# Side-chain swaps in an antibody Fv against an Anoxybacillus DUF2922 protein

The starting design is an antibody Fv modelled against a DUF2922 domain-containing protein from Anoxybacillus, lying across a target helix and the neighbouring strands and loops.

Target: MKTLELQFVNEEGKTVRLSVDAPRDDVTQIQVANVMDVIIAANVFPSSGGDLMGKKGARLIDTTVTEWTFM

Starting design: VH: QVQLVQSGAEVKKPGSSVKVSCKASGGDIDDLVLSWVRQAPGQGLEYLGEVYPAIRMANYNKKFKGRVTITADKSTSTAYMELSSLRSEDTAVYYCARHSLDKRTRDINLDYWGQGTMVTVSS VL: DVVMTQSPLSLPVTLGQPASISCRSSQSLVDSYGDNQLNWFQQRPGQSPRRLIYKASNRASGVPDRFSGSGSGTDFTLKISRVEAEDVGVYYCMQKYQGPGTFGQGTKLEIK

In silico complex, binder last:
């Protein structure tokens, strides 16, 4: 299961994380950076520490779960 | 220059679903952010949500969360809005519109609109 | 959600005369850069909406200079210095600063 985590910095200097489930396999660093610029400019995601001011980073997180069930 | 062409009018029964398409030309859909807005007959404009195709993310107006799905297909350069569990109140013209970012001014533009798609929900 | 309230809702105007439309938001639209995140749209009869003004006072590309926007915080105004026949339509203020975008009720401009 893949998750794309976008990391922003708000007015108070705190990290704000937005997570996107099941991102496209072919997403590029440039595309992620450009989308984050749009998100900042649009200011559509409020944060308790003020507006989003900048990009800190992004992570593509791939999680594997192995599960055992016992009767 | 980006142009947006929408699918044709639809007549639907209550309880069914509708899927409206919006084809973008003159640019890569992954460079776009596309919004959906509707207008009931004789009424004002109502915002539904937006899609960020490059990262497969959508952001929805809470009023429609659970009933609206906004997606994009890069191979056809087309965005879609699907509205489920239709009611007569969903009768409206549905528009897609393009966001663009002017990085110099940090201005988000809604300068390019599709022609609209009439969806009629009647029994 | 941010509530946008327009007045008047119906605006009959004589050709060549000025027109003025007011918009009030339920919250301040001033962002952290000092910009007022308020848009004005025009919808001519039978057409898709067209953006006129962004950030309260800036004309969009191709918009005639008889359109001007002003205001800050929660109170905004769209002015048409001399109304022309092509200006008939409905005008909406709109914000997309916090939460989902929201529009005013619309102001229908008509020629007397």
């Amino acid at each position: 299961m893949k998750t794309l985590e976008l990391q922003f910095v708000n007015e108070e200097g705190k990290t704000v994380r937005l997570s996107v489930d099941a991102p496209r396999d072919d997403v590029t660093q440039i595309q992620v950076a450009n989308v984050m610029d749009v998100i900042i400019a649009a200011n559509v995601f409020p944060s308790s520490g003020g507006d989003l001011m900048g990009k800190k980073g992004a992570r593509l997180i791939d999680t594997t779960v192995t599960e055992w069930t016992f009767m | 220059q980006v142009q947006l062409v929408q699918s044709g009018a639809e007549v639907k029964k209550p309880g069914s679903s509708v899927k409206v398409s919006c084809k973008a030309s003159g640019g890569d859909i992954d460079d776009l952010v596309l919004s959906w807005v509707r207008q009931a007959p004789g009424q004002g404009l109502e915002y539904l949500g937006e899609v960020y195709p490059a990262i497969r993310m959508a952001n929805y107006n809470k009023k429609f969360k659970g009933r609206v799905t906004i997606t994009a297909d890069k191979s056809t350069s087309t965005a879609y809005m699907e509205l489920s569990s239709l009611r007569s109140e969903d009768t409206a013209v549905y528009y897609c519109a393009r966001h663009s970012l002017d990085k110099r001014t940090r201005d988000i533009n809604l300068d390019y609109w599709g022609q609209g798609t009439m969806v009629t929900v009647s029994s | 959600d941010v509530v946008m309230t327009q007045s008047p809702l119906s605006l009959p105007v004589t050709l060549g005369q000025p027109a003025s439309i007011s918009c009030r938001s339920s919250q301040s639209l001033v962002d952290s850069y000092g910009d007022n995140q308020l848009n004005w749209f025009q919808q001519r009869p039978g057409q898709s909406p067209r953006r006129l003004i962004y950030k309260a006072s800036n004309r969009a590309s191709g918009v005639p200079d008889r359109f001007s926007g002003s205001g800050s915080g929660t109170d905004f105004t769209l002015k048409i210095s001399r109304v022309e026949a092509e200006d008939v339509g409905v005008y909406y203020c709109m914000q997309k600063y916090q939460g989902p975008g929201t529009f005013g009720q619309g102001t229908k401009l008509e020629i007397k």

Binder residues are marked HC (heavy chain) or LC (light chain) and numbered sequentially along each chain. The structures and binding effects described here come from computation, not measurement.

In CDR-H2, HC Y52, I55 and M57 cover a hydrophobic patch formed by target L4, V20, V35, V38, I39 and F45. Salt bridges flank it, joining HC D30 to target R24 and HC K103 to target D37. The light chain meets a more polar surface around target N43 and D51. Each variant is built on the best design so far, called the current lead.

## 1. HC R56L and LC Y97A

HC R56 lies against target R24 and hydrogen bonds to the target A22 backbone, while LC Y97 touches target N43 and hydrogen bonds to target D51. For this variant, binding probably deteriorates. No reliable bound arrangement emerges. Both swaps remove polar groups, but neither can be blamed alone.

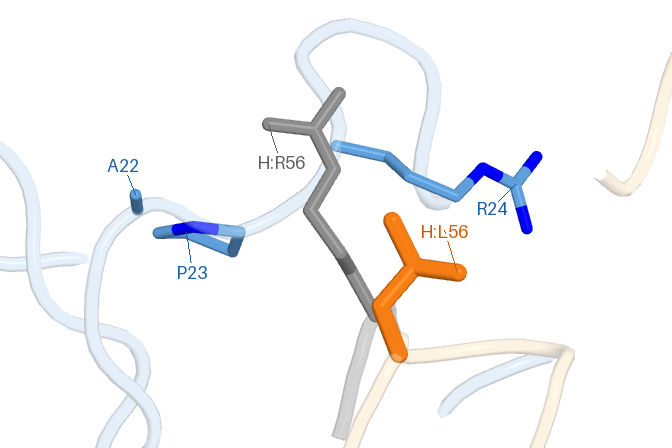
HC R56L is shown with the old side chain in gray, the new one in orange, and target A22, P23 and R24 in blue. These views use one predicted model apiece and draw its polar contacts as dashes; the description keeps to bonds found in a majority of the models.

## 2. HC E50F

HC E50 only grazes target V44. When you put HC E50F into the binder, predicted affinity falls. The ring reaches target F45, but HC D30 loses its hydrogen bond to target Q31 and HC L101 leaves target D37. The extra bulk may shift how the heavy chain sits.

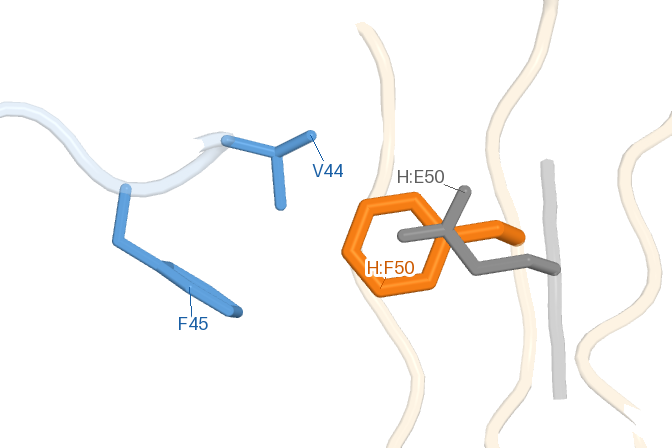
HC E50F is shown beside target V44 and F45.

## 3. HC Y52K

HC Y52 rests on target V35, V38 and I39, along the helix. The prediction for HC Y52K: a far worse binder. The complex can no longer be modelled with confidence. A likely reason is that lysine gives up the ring's packing and brings a charge to a nonpolar surface.

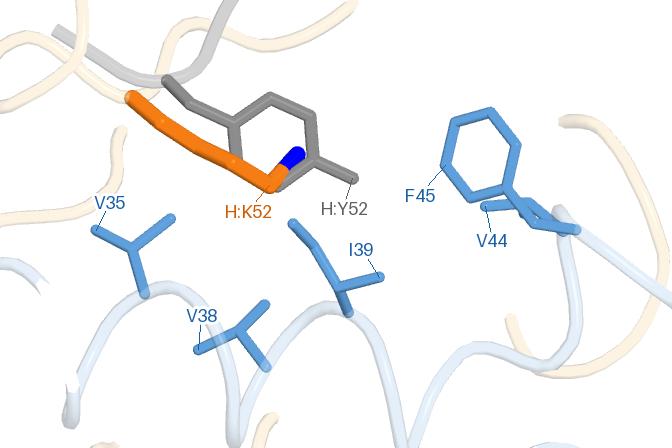
HC Y52K is shown with target V35, V38, I39, V44 and F45.

## 4. HC R106K

HC R106 makes only glancing contact with target A41. With HC R106K, the binder is likely on par with the current lead. Lysine keeps both the charge and the marginal contact, which may explain the tolerance, although HC L101 slips off target D37 and V38.

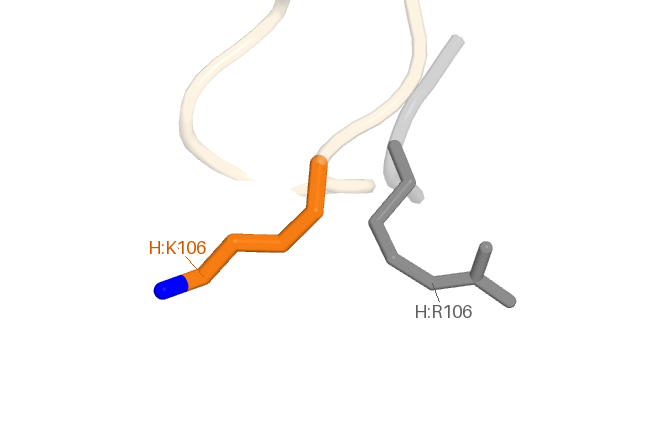
HC R106K is shown with no target residue near enough to draw.

## 5. LC Y97N

LC Y97 lies against target N43 and D51, hydrogen bonding to the latter. Against the current lead, the LC Y97N variant ties on predicted affinity. A backbone hydrogen bond to target N43 replaces the old contacts, so the aromatic ring appears dispensable.

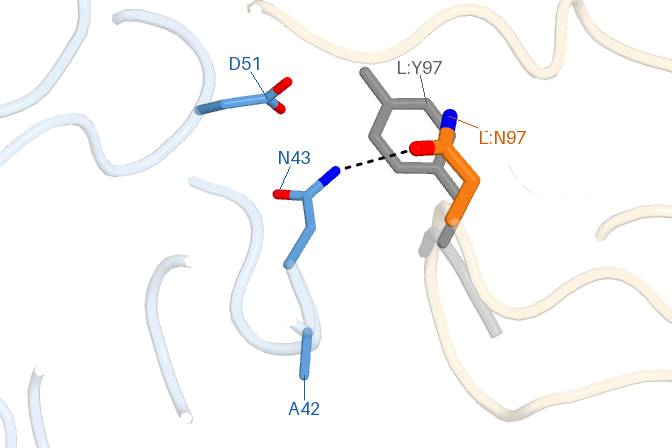
LC Y97N is shown near target A42, N43 and D51.

## 6. LC D31N

LC D31 sits at the fringe of target N43 and D51. For the LC D31N variant, binding probably persists unchanged. Asparagine just brushes target D51. Removing a negative charge near another can help, but this contact seems too slight to matter.

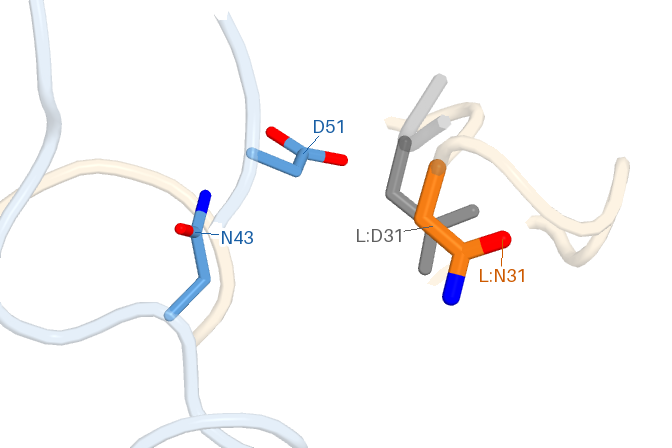
LC D31N is shown near target N43 and D51.

## 7. HC M57L

HC M57 nestles among target V20, I39 and F45. When you put HC M57L into the binder, computed affinity rises, and this variant becomes the current lead. Leucine touches the same three residues, while HC R56 loses its hydrogen bond to target A22, so the contacts do not explain the gain. Leucine may fill the site at a smaller cost in flexibility than methionine.

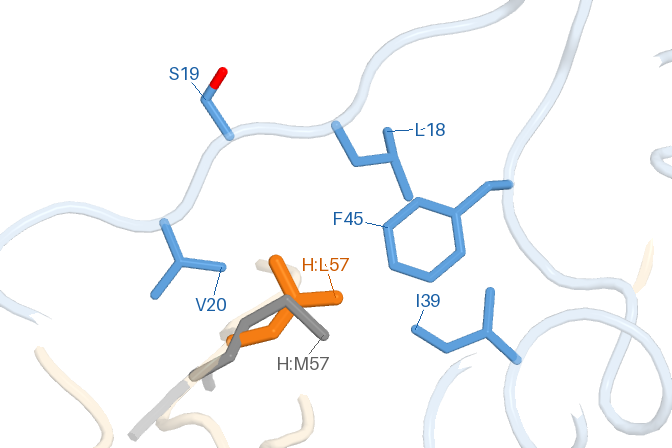
HC M57L is shown among target L18, S19, V20, I39 and F45.

## 8. HC N59W and HC K103Y

In the current lead, HC N59 touches target F45, and HC K103 lies along target D37 and V38. HC N59W with HC K103Y: a worse binder, as modelled. Tryptophan covers target V44 and F45 and hydrogen bonds to the former's backbone, while tyrosine keeps only target D37. Losing a positive charge beside that aspartate may hurt, as may tryptophan's bulk, but the effects cannot be separated.

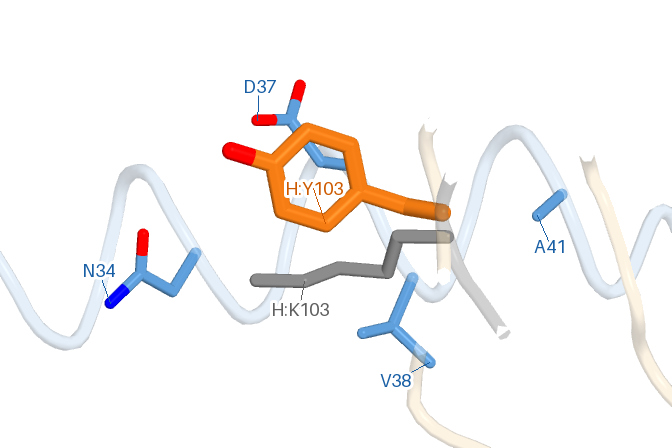
HC K103Y is shown with target N34, D37, V38 and A41.

## 9. HC Y52F and HC L57I

HC Y52 contacts target V35, V38, I39 and F45, and HC L57 contacts target V20, I39 and F45. With both swaps, the binder is likely far poorer than the current lead. Phenylalanine trades target V35 for V44, and isoleucine trades target I39 for L18. The patch seems sensitive to exact shape, though the cause could be the missing hydroxyl, the relocated branch or both.

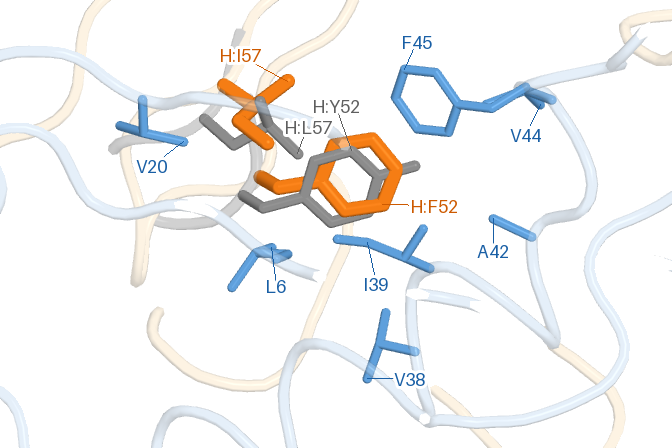
HC Y52F and HC L57I are shown with target L6, V20, V38, I39, A42, V44 and F45.

## 10. LC Y97R and LC G101Y

LC Y97 still meets target N43 and D51, whereas LC G101 has no lasting target contact. Against the current lead, this variant wins on predicted affinity by a wide margin, and both swaps are carried forward.

Arginine forms a salt bridge with target D51. The new tyrosine rests on target V44 and hydrogen bonds to the target A42 backbone. Pairing a charge and filling unused space are both plausible gains, but neither swap is tested alone.

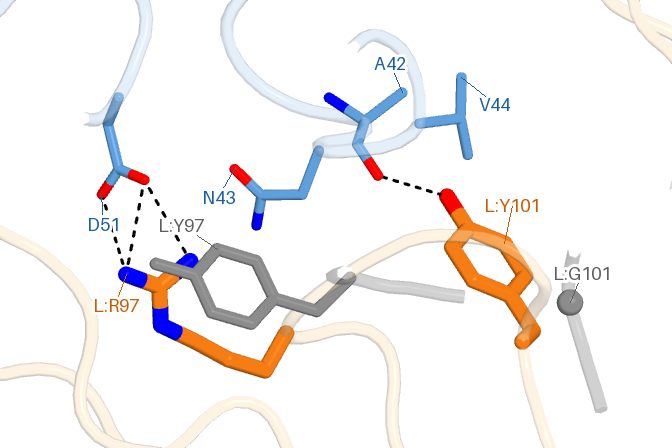
LC Y97R and LC G101Y are shown with target A42, N43, V44 and D51.

## 11. HC E50F and LC K96H

HC E50 skims target V44 and F45, and LC K96 makes a backbone hydrogen bond to target N43. For this variant, binding probably deteriorates sharply. Histidine keeps that bond and phenylalanine settles on target V44, but HC Y52, P53 and I55 each lose a contact. Since HC E50F is also unfavorable alone, it likely contributes, perhaps by crowding CDR-H2.

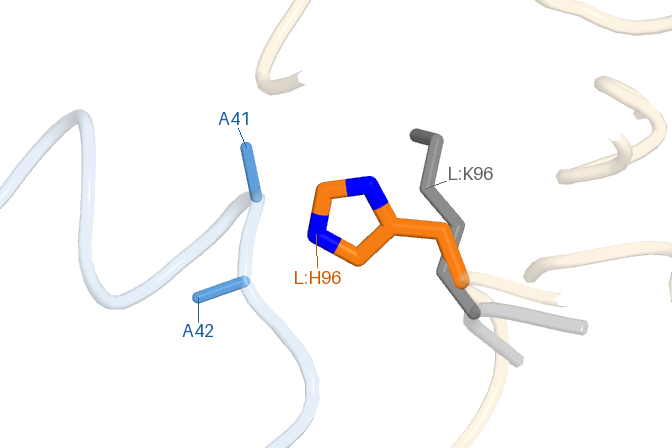
LC K96H is shown near target A41 and A42.

## 12. HC L57F and LC G99L

HC L57 touches target V20 and F45, and LC G99 shares a backbone-to-backbone hydrogen bond with target N43. When you put both swaps into the binder, expected affinity falls. Phenylalanine adds target L18 and I39, while LC L99 reaches target V44 and F45 but loses the hydrogen bond. The ring may overfill its site, or the light-chain loop may need glycine's freedom.

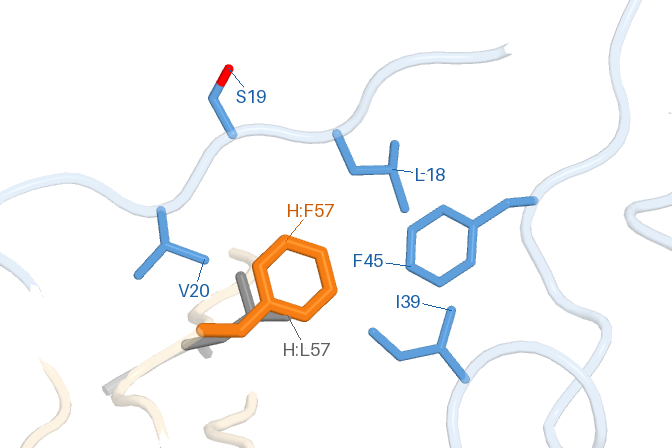
HC L57F is shown among target L18, S19, V20, I39 and F45.

## 13. HC I108V

HC I108 leans on target V38, A41 and A42. HC I108V: no predicted change in binding. Valine reaches all three, suggesting that isoleucine's extra carbon adds little. The current lead keeps isoleucine.

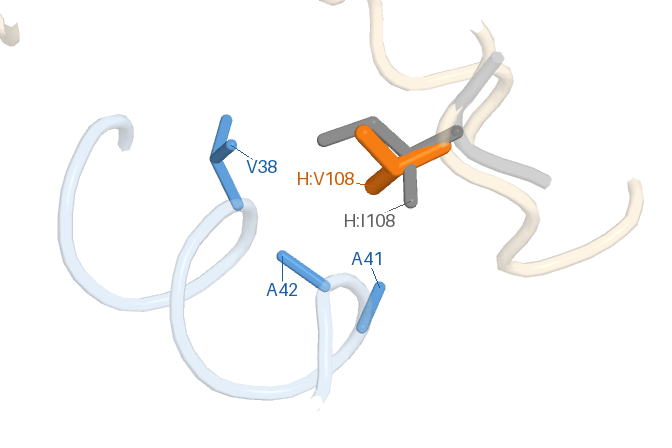
HC I108V is shown against target V38, A41 and A42.

## 14. HC N59P

HC N59 sits against target F45. With HC N59P, the binder is likely poorer than the current lead. Proline keeps that contact, but HC I55 loses target V32. Proline restricts the backbone and removes its amide hydrogen, which may distort CDR-H2.

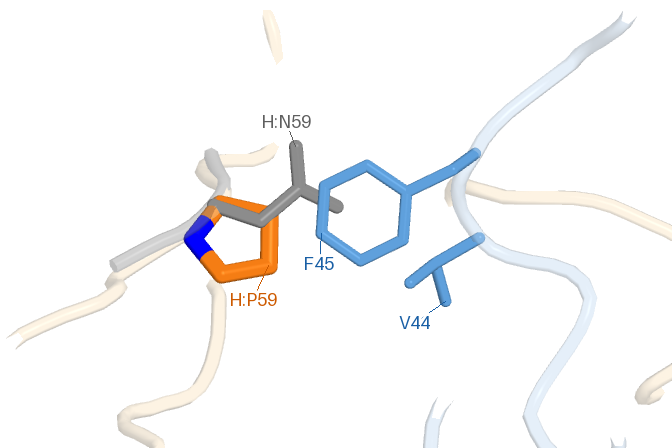
HC N59P is shown beside target V44 and F45.

## 15. HC H99L

HC H99, in CDR-H3, makes no consistent contact with the target. Against the current lead, the HC H99L variant wins on modelled affinity, and the swap is kept. Leucine has no steady target contact either, but LC Y101 now presses against target A42. The benefit may be indirect, through better packing within the antibody, although the contacts cannot establish this.

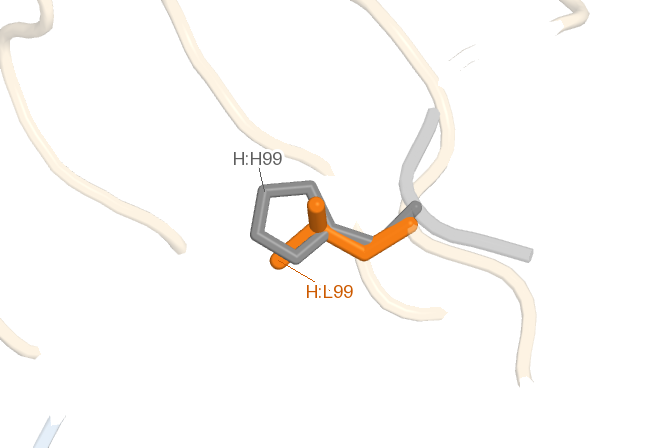
HC H99L is shown with no target residue close enough to include.

## 16. HC Y52D

HC Y52 now lies on target V35, I39 and F45. For the HC Y52D variant, binding probably deteriorates greatly. Aspartate retains only target V35, and HC V33 loses target V38. As with lysine, a charged side chain seems a poor substitute for a ring on this hydrophobic patch.

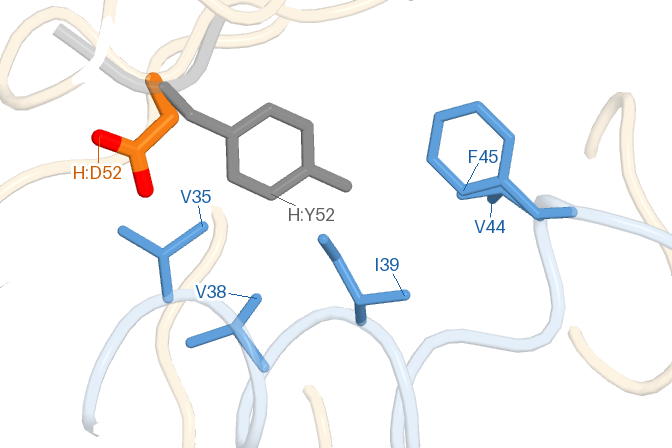
HC Y52D is shown with target V35, V38, I39, V44 and F45.

## 17. HC D30N and HC R56W

HC D30 forms a salt bridge with target R24. HC R56 lies against that same arginine despite their like charges, and hydrogen bonds to the target A22 backbone. When you put both swaps into the binder, predicted affinity falls. Asparagine offers target R24 only a hydrogen bond, and tryptophan covers target P23 and R24 without the backbone bond. Relief of the repulsion apparently fails to repay the combined losses.

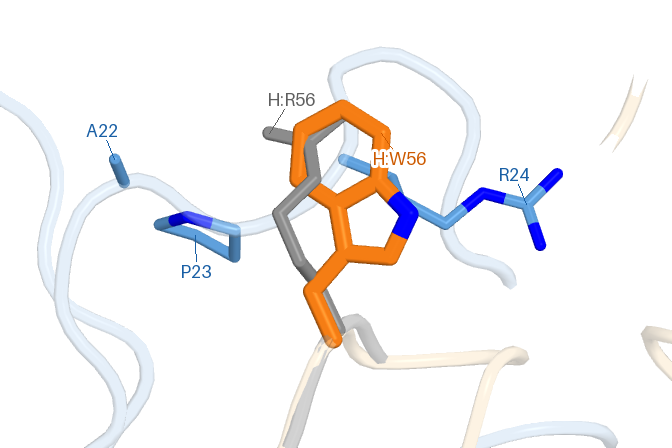
HC R56W is shown beside target A22, P23 and R24.

## The final design

The best design overall is variant 15: VH: QVQLVQSGAEVKKPGSSVKVSCKASGGDIDDLVLSWVRQAPGQGLEYLGEVYPAIRLANYNKKFKGRVTITADKSTSTAYMELSSLRSEDTAVYYCARLSLDKRTRDINLDYWGQGTMVTVSS VL: DVVMTQSPLSLPVTLGQPASISCRSSQSLVDSYGDNQLNWFQQRPGQSPRRLIYKASNRASGVPDRFSGSGSGTDFTLKISRVEAEDVGVYYCMQKRQGPYTFGQGTKLEIK

It carries HC M57L, HC H99L, LC Y97R and LC G101Y. Its interface is modelled with confidence, and it is predicted to bind far better than the starting design.

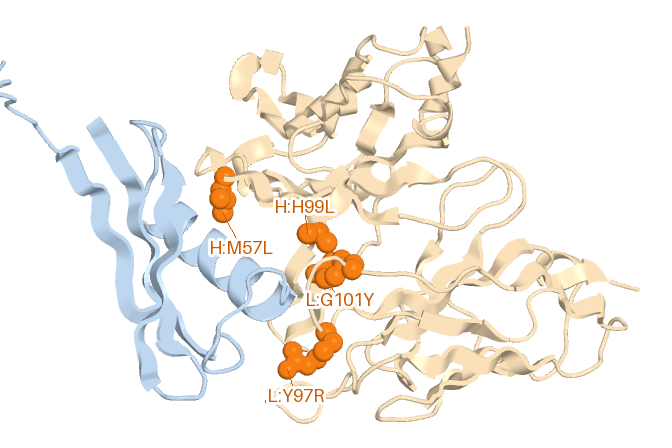
The final complex is shown with the target in pale blue, the binder in pale orange and the side chains that differ from the start as orange spheres.

## What this target wants from a binder

On the hydrophobic patch around target V20, V35, I39 and F45, the predictions favor tyrosine at HC 52 and leucine at HC 57, with HC I55 packing alongside. On the light chain, they favor the combination of arginine at LC 97, facing target D51, and tyrosine at LC 101, against target A42 and V44. Away from direct contact, leucine is preferred to histidine at HC 99.

The best model also keeps an acid at HC 30 for target R24, a base at HC 103 for target D37 and glycine at LC 99, though these are varied only in double swaps. HC 106, HC 108 and LC 31 tolerate conservative changes.

The predictions argue against a charge at HC 52, phenylalanine at HC 50 and proline at HC 59. Both double swaps that make HC 56 hydrophobic also fare worse. Adding bulk to the heavy chain around target V44 and F45 is best avoided, since the variants that do so gain contacts there yet lose predicted affinity.